Engineer: The target is a bacterial antibiotic biosynthesis monooxygenase: MGIARQYVLKAAPGRGDELATALRALADRVRAVPGCEGVEILGDLADEHRFVLLERWASMEAHKRSADLLPKDSFAEVMSILGAKPEAANLTPLHSS

The starting antibody Fv, numbered sequentially along each chain, is: VH: QVQLVQSGGGVVQPGRSLKLSCLASGYTFTDYDMNWVKQRPGRGLEWIGRIDPKNGDTHYNQDFKDRFTISRDKSKNTLYLQMNSLRPEDTAVYYCAREERYKLGDWGQGTLVTVSS VL: DIQMTQSPSTLSASVGDRVTITCKASENIFNFLSWYQQKPGKAPKLLIYGASTLHTGVPSRFSGSGSGTDFTLTISSLQPDDFATYYCGQGFFEKGTFGQGTKVEVK

Modelled complex:
């Protein structure tokens, strides 16, 4: 059974569009990792600086191995744009239509 | 030059309360998150929590959330740790630390709290 | 919560030795790992941040490596001033955590 990895990310004031662009570039790299089944970037309608990055992985092990397969500075651009610390969660899909 | 000067420690009986202070200088106080870190004698570092001094938002280690409260006074450039219902295992040195870009670069000198009957 | 596991807990070494300390995170923290040095009776000092970047004033014999979940602090040639306790820490997520510490003591 696959898992989802969720990040909640907030851009520094005025840097929302910049974060969106950086997240798209990150998502393209993550999507190419073996075991990644998809990546979505969602913007918060109530807060233009808040984003959700949702990665789908074939397994928790596949997600953990991605740390070895991605360049060590893969998240650096995103982190340079943030105005708050990321939150993360590991999630189990309960339903899909 | 960044300085964090701590005060407010001492010896207290179990069940009592104590408020620790951390006076900040040499930088714009509201621009950096502030953290409290506990270290029991002969033990490692344990993160208590963090505050954004601009808006007062706090984040806590769950082990401390029910008994410890972090606050600040922007007009005095001072960070506080309110410690309630103290137990012998709260005997420790408590550090304040300034956070910059996900690292703790500046630390106060530490304040000893001893909880003893 | 993210657990940070250091090894070894205690390390005996002589001046001139190459010292290696490891830190393992329970989740991917990319390169957002810091190393701290603490001497008895003193506050911790930041040595390395971003897994591999030396903090201002830190001697070049210190180095850090790793990303994701596995990180290493290396002292290339141990000096008398380097006998201390070392902690890894992550502040990437909302809840910060530290490793248990590694005491480097004279052999």
């Amino acid at each position: 059974m696959g898992i989802a990895r969720q990040y909640v990310l907030k851009a520094a004031p005025g840097r929302g569009d910049e974060l969106a662009t950086a997240l798209r570039a990150l998502a393209d790299r993550v999507r190419a990792v073996p075991g990644c089944e998809g990546v979505e970037i969602l913007g918060d309608l109530a807060d233009e600086h808040r984003f959700v990055l949702l990665e789908r992985w074939a397994s928790m092990e596949a997600h953990k191995r991605s740390a070895d397969l991605l360049p060590k500075d893969s998240f650096a651009e995103v982190m340079s744009i943030l105005g708050a610390k990321p939150e993360a969660a590991n999630l189990t899909p309960l339903h899909s239509s | 030059q960044v300085q964090l000067v701590q005060s407010g420690g001492g010896v207290v009986q179990p069940g009592r309360s104590l408020k620790l202070s951390c006076l900040a200088s040499g930088y714009t106080f509201t621009d950096y998150d502030m953290n409290w870190v506990k270290q029991r004698p002969g033990r490692g570092l344990e993160w208590i929590g963090r505050i954004d001094p601009k808006n007062g938002d706090t984040h806590y280690n769950q082990d401390f959330k029910d008994r410890f409260t972090i606050s600040r006074d922007k007009s005095k450039n001072t960070l506080y740790l309110q410690m309630n219902s103290l137990r012998p295992e709260d005997t420790a040195v408590y550090y304040c630390a300034r956070e910059e870009r996900y690292k703790l670069g500046d630390w106060g000198q530490g304040t000893l709290v001893t909880v003893s009957s | 919560d993210i657990q940070m596991t250091q090894s070894p807990s205690t390390l005996s070494a002589s001046v001139g030795d190459r010292v290696t300390i490891t830190c393992k995170a329970s989740e991917n923290i990319f390169n957002f790992l810091s190393w701290y040095q603490q001497k008895p009776g003193k506050a911790p000092k930041l040595l390395i941040y971003g897994a591999s970047t030396l903090h201002t004033g830190v001697p070049s014999r210190f180095s850090g490596s790793g990303s994701g979940t596995d990180f290493t602090l290396t002292i290339s040639s141990l000096q008398p001033d380097d006998f201390a306790t070392y902690y890894c820490g992550q502040g990437f997520f909302e809840k910060g955590t530290f490793g248990q510490g590694t005491k480097v003591e004279v052999k």

Analyst: All structures and binding changes here come from a model's predictions, not from measurements.

Engineer: How would binding shift if the binder took on light-chain G91F?

Analyst: It would probably not shift. Gly91 in CDR-L3 hydrogen-bonds to target Lys85 through its backbone, which phenylalanine preserves. The ring adds no contact, and heavy-chain Tyr102 loses touch with Lys85. Glycine stays.

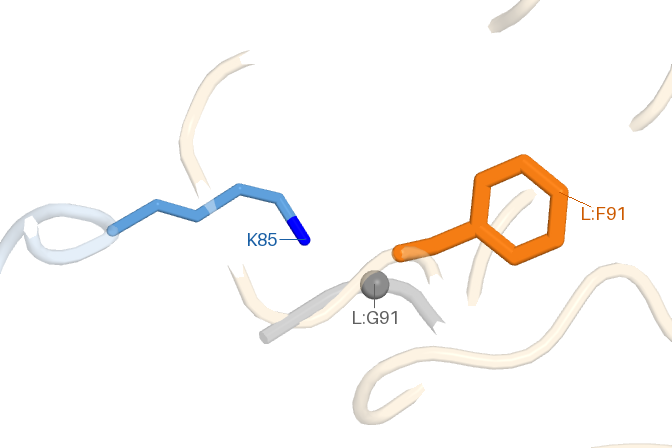
Light-chain G91F beside target Lys85, with the old side chain gray, the new one orange and target residues blue. Here and below, any dashes link polar atoms that lie close in one sampled model; the text follows the consensus of the predictions, so the two can differ.

Engineer: If the parent sequence acquires heavy-chain Y102R, which way does binding move?

Analyst: Downward, most likely. Tyr102 in CDR-H3 rests against target Met79 and Lys85, whereas the arginine variant cannot be placed reliably. A positive charge beside Lys85 may be repelled. Tyrosine stays.

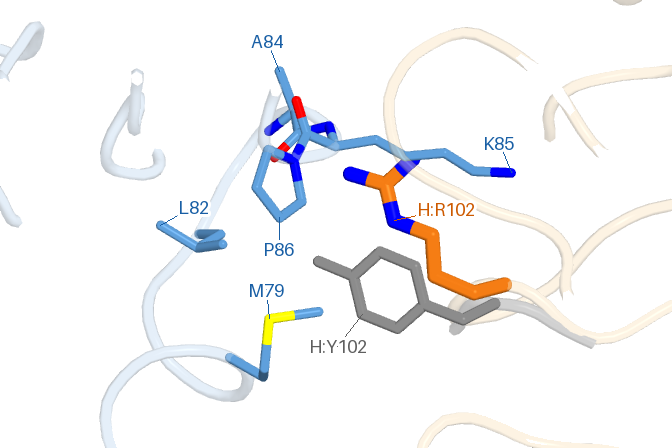
Heavy-chain Y102R overlaid on the parent pose, near target Met79 and Lys85.

Engineer: Should I worry that heavy-chain R50G might wreck binding?

Analyst: No, predicted binding is about the same. Arg50 in CDR-H2 touches target Lys85 but shares its charge. Glycine removes both contact and repulsion, which may cancel out. The parent sequence stands.

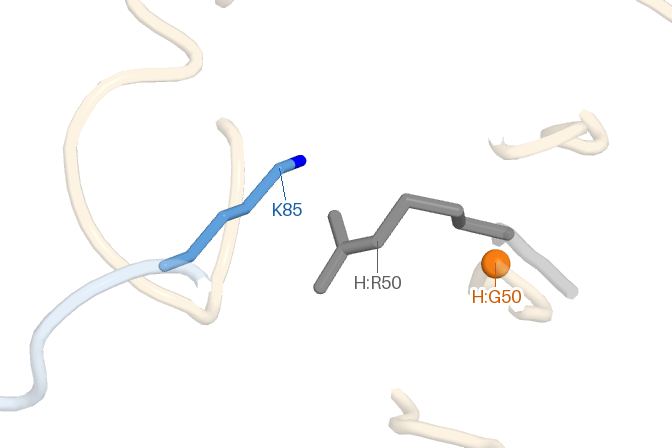
Heavy-chain R50G beside target Lys85.

Engineer: Is heavy-chain Y102K favourable or unfavourable for binding?

Analyst: Unfavourable, by prediction, so it is dropped. Tyrosine's contacts with target Met79 and Lys85 give way to an uncertain pose. As with arginine, positive charge seems poorly suited here.

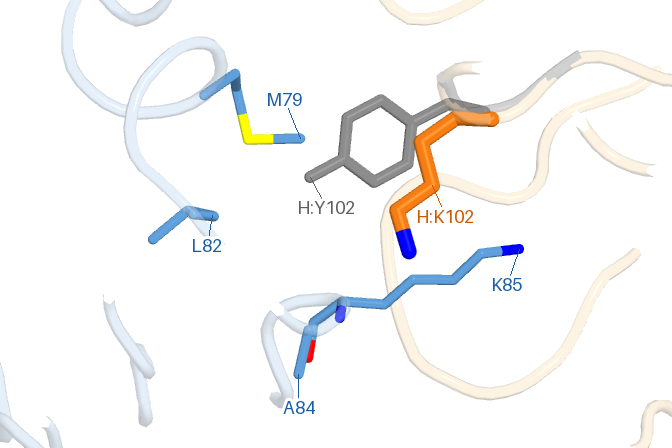
Heavy-chain Y102K overlaid on the parent pose, near target Met79 and Lys85.

Engineer: How would binding respond to light-chain E27W?

Analyst: It would probably hold level. Glu27 in CDR-L1 forms a salt bridge with target Arg5. Tryptophan instead lies against Arg5 and Asn90, hydrogen-bonding to the latter, while heavy-chain Tyr102 loses target Met79. It looks like an even trade, and glutamate remains.

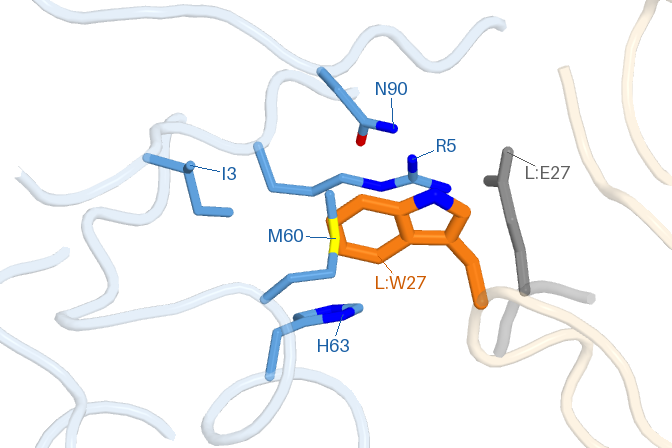
Light-chain E27W near target Arg5 and Asn90.

Engineer: Suppose the parent sequence acquires light-chain N28Y, F92H and F93L. Where does binding go?

Analyst: Most likely down. In the parent, Asn28 grazes target Arg5 and Ala67, Phe92 meets target Phe75, Met79 and Pro86, and Phe93 covers target Ala88. The new design has no dependable pose and is discarded. Weaker hydrophobic packing by CDR-L3 is plausible, but no single mutation can be blamed.

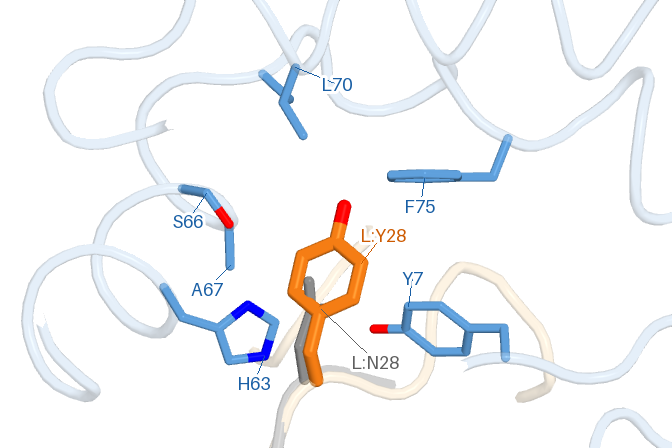
Light-chain N28Y near target His63, Ser66 and Ala67.

Engineer: Is heavy-chain R50Y a danger to binding?

Analyst: No, the model expects it to enhance binding. Tyrosine keeps arginine's contact with target Lys85 without the positive charge. Since glycine brings no gain, the benefit probably requires both removing the repulsion and retaining a side chain against the lysine. This becomes the parent sequence.

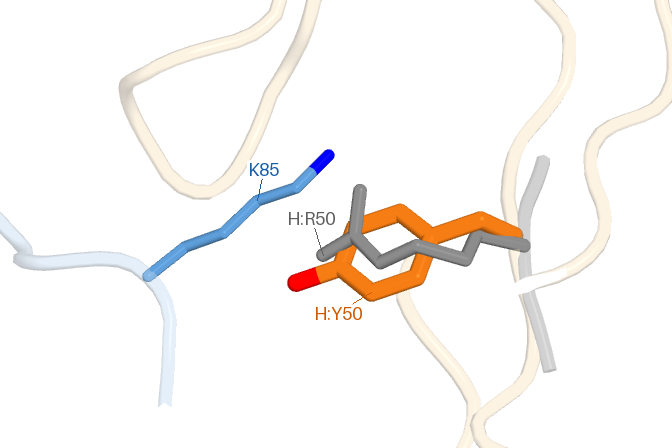
Heavy-chain R50Y beside target Lys85.

Engineer: State whether light-chain H55Q helps or harms binding.

Analyst: Neither; it looks neutral in the model. This CDR-L2 position makes no lasting target contact as histidine or glutamine. Histidine stays.

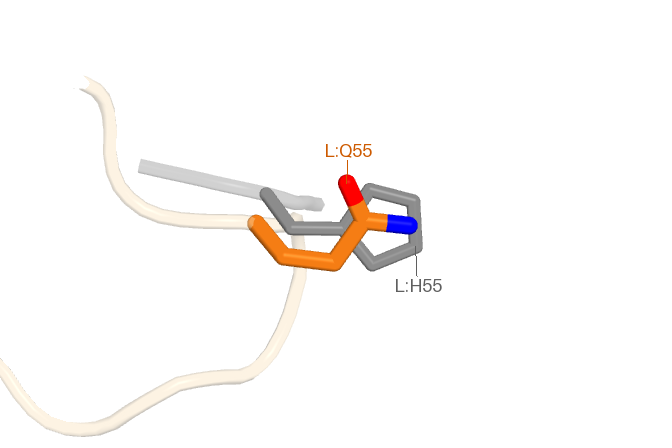
Light-chain H55Q, with no target residue close enough to draw.

Engineer: What happens to binding with heavy-chain Y50A plus light-chain G91K and F93N?

Analyst: It would likely weaken sharply. In the parent, Tyr50 and the Gly91 backbone engage target Lys85, while Phe93 sits against target Tyr7, Pro86 and Ala88. This design removes both rings, adds positive charge near Lys85 and yields no trustworthy pose. Any of those changes could contribute, and none is kept.

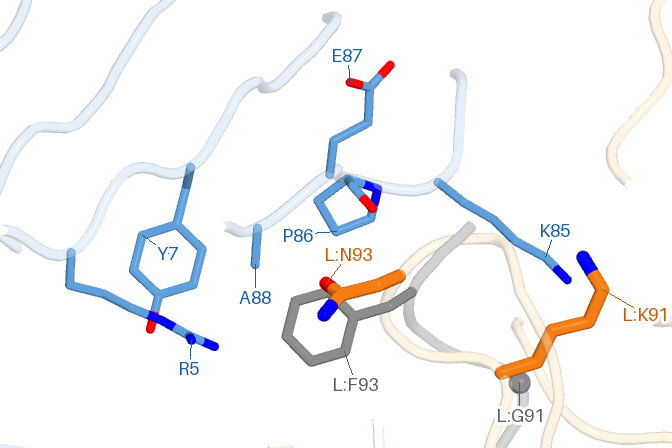
Light-chain F93N and G91K overlaid on the parent pose, near target Tyr7, Lys85, Pro86 and Ala88.

Engineer: If the parent sequence gains light-chain N31I, G91R and F92Y, which direction does binding take?

Analyst: Steeply downward, most likely, so the parent stands. Its Asn31 only brushes target Lys72, Gly91 bonds to target Lys85, and Phe92 contacts target Met79 and Pro86. The variant's placement is uncertain. Phenylalanine is tolerated at 91, so I suspect arginine's charge, though the other mutations may matter too.

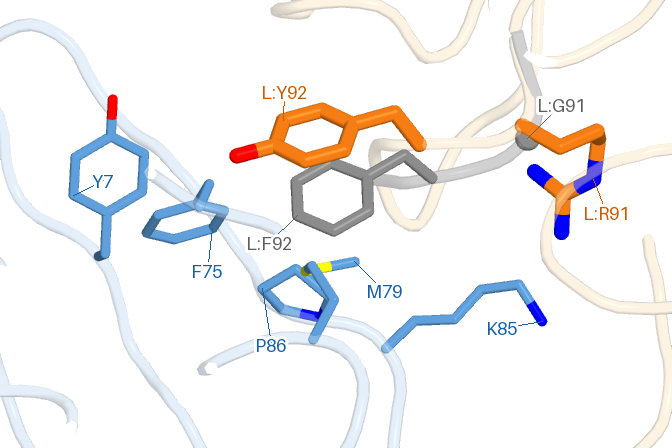
Light-chain F92Y and G91R near target Met79, Lys85 and Pro86.

Engineer: I'm worried heavy-chain E99N might ruin binding. Should I be?

Analyst: Yes, binding is predicted to worsen greatly. Glu99 in CDR-H3 forms a salt bridge with target Lys85. Asparagine is shorter and uncharged, and the model no longer settles on a pose. This lone mutation suggests the charge pair anchors the interface. Glutamate stays.

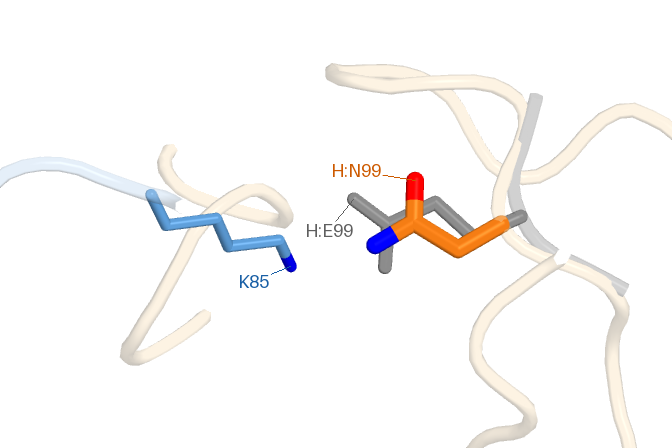
Heavy-chain E99N overlaid on the parent pose, beside target Lys85.

Engineer: Is heavy-chain Y102S with light-chain F30L and F92D favourable or unfavourable?

Analyst: Unfavourable in the prediction, and not carried forward. The parent's Tyr102 touches target Met79 and Lys85, Phe30 touches target Tyr7 and Phe75, and Phe92 touches target Met79 and Pro86. With those rings gone, the pose is unclear. Aspartate seems ill-suited to such a nonpolar patch, but the effects cannot be separated.

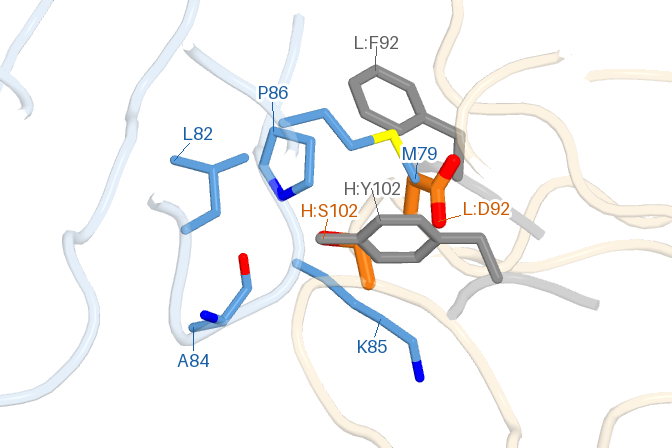
Light-chain F92D and heavy-chain Y102S near target Met79, Lys85 and Pro86.

Engineer: How would binding change with heavy-chain Y102A plus light-chain N31W and E94Q?

Analyst: It would probably strengthen greatly, making this the parent sequence. Where Asn31 hardly reaches target Lys72, tryptophan spreads across Ala67, Pro71, Lys72 and Phe75. Glu94 sits against the like-charged target Glu87; glutamine removes that charge, keeps the backbone hydrogen bond to target Pro86, and both touches target Lys85 and bonds to its backbone. Ala102 gives up tyrosine's contacts, so that ring is dispensable in this setting.

Elsewhere, heavy-chain Tyr50 and light-chain Asn28 gain hydrogen bonds to the backbones of target Lys85 and His63 respectively, and light-chain Phe30 trades target Tyr7 for Ala67. Broader packing and less repulsion may explain the gain, but the credit belongs to the combination.

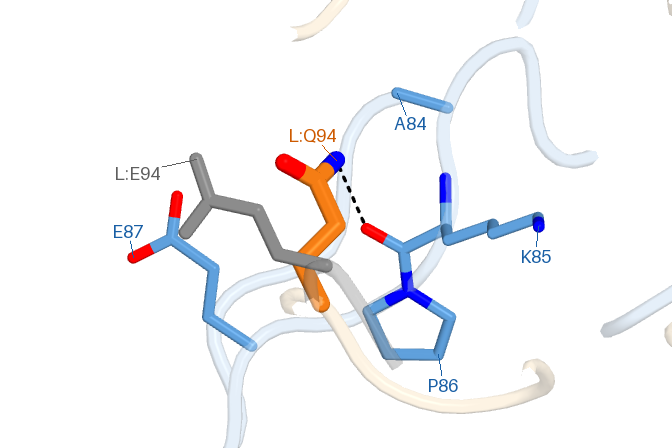
Light-chain E94Q near target Lys85, Pro86 and Glu87.

Engineer: Suppose the parent sequence acquires light-chain K95P. Which way does binding move?

Analyst: Upward, most likely, and proline is kept. Neither residue at this CDR-L3 position holds a target contact, so direct contacts don't explain it. Light-chain Ser52 does gain a hydrogen bond to target Lys72. Proline might steady the loop, but that is conjecture.

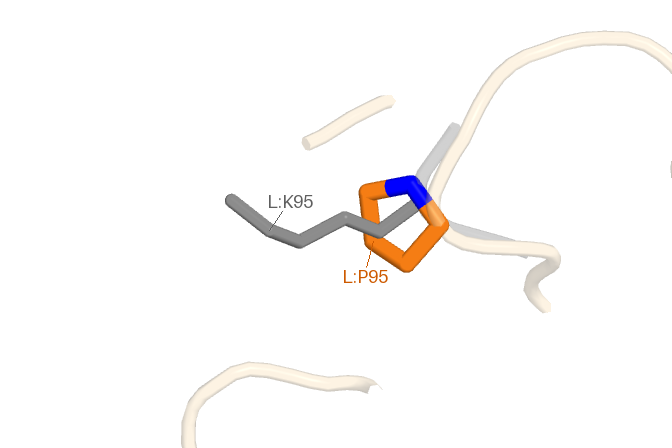
Light-chain K95P, with no target residue close enough to draw.

Engineer: Should I fear for binding with heavy-chain N35E?

Analyst: No, it seems to leave predicted binding alone. Asn35 in CDR-H1 just skims target Lys85, and glutamate forms a salt bridge with it. Heavy-chain Glu99 already pairs with that lysine, so another acid may add little. Asparagine stays.

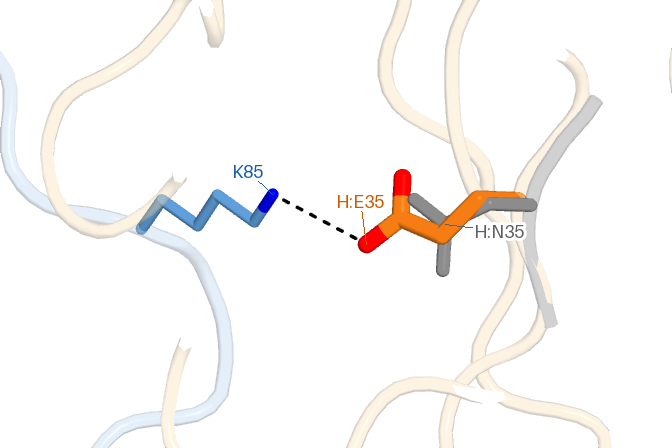
Heavy-chain N35E beside target Lys85.

Engineer: Which design is best overall?

Analyst: The one carrying heavy-chain R50Y and Y102A with light-chain N31W, E94Q and K95P. It has a confidently modelled interface and far better predicted binding than the start: VH: QVQLVQSGGGVVQPGRSLKLSCLASGYTFTDYDMNWVKQRPGRGLEWIGYIDPKNGDTHYNQDFKDRFTISRDKSKNTLYLQMNSLRPEDTAVYYCAREERAKLGDWGQGTLVTVSS VL: DIQMTQSPSTLSASVGDRVTITCKASENIFWFLSWYQQKPGKAPKLLIYGASTLHTGVPSRFSGSGSGTDFTLTISSLQPDDFATYYCGQGFFQPGTFGQGTKVEVK

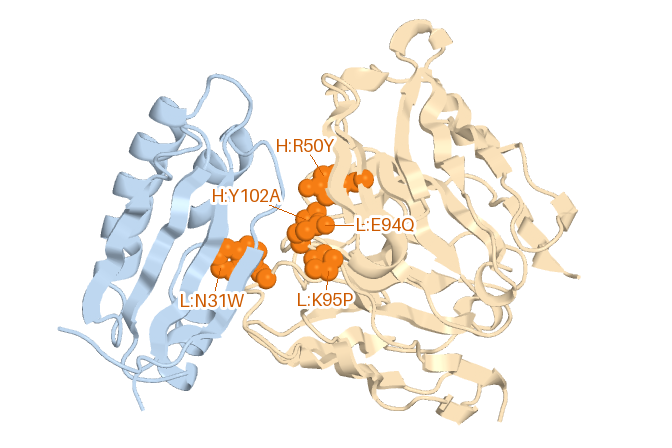
The final complex, with the target pale blue, the binder pale orange and side chains that differ from the start as orange spheres.

Engineer: What does this target want from a binder?

Analyst: Around target Lys85, the predictions favour an acid at heavy-chain 99, an uncharged aromatic at heavy-chain 50 and a backbone hydrogen bond from light-chain 91. Neutral glutamine at light-chain 94 belongs to the best combination, as does alanine at heavy-chain 102.

They also favour light-chain aromatics over the target's nonpolar surface: Phe30 and Trp31 around target Ala67 and Phe75, Phe32 and Phe92 at target Met79, and Phe93 against target Tyr7, Pro86 and Ala88. Proline helps at light-chain 95, apparently indirectly, while light-chain 27 accepts glutamate or tryptophan opposite target Arg5.

The predictions argue against losing the Glu99 salt bridge or placing positive charge near Lys85, most clearly at heavy-chain 102. Replacing light-chain Phe92 or Phe93 also looks risky, although that evidence comes only from combined mutations.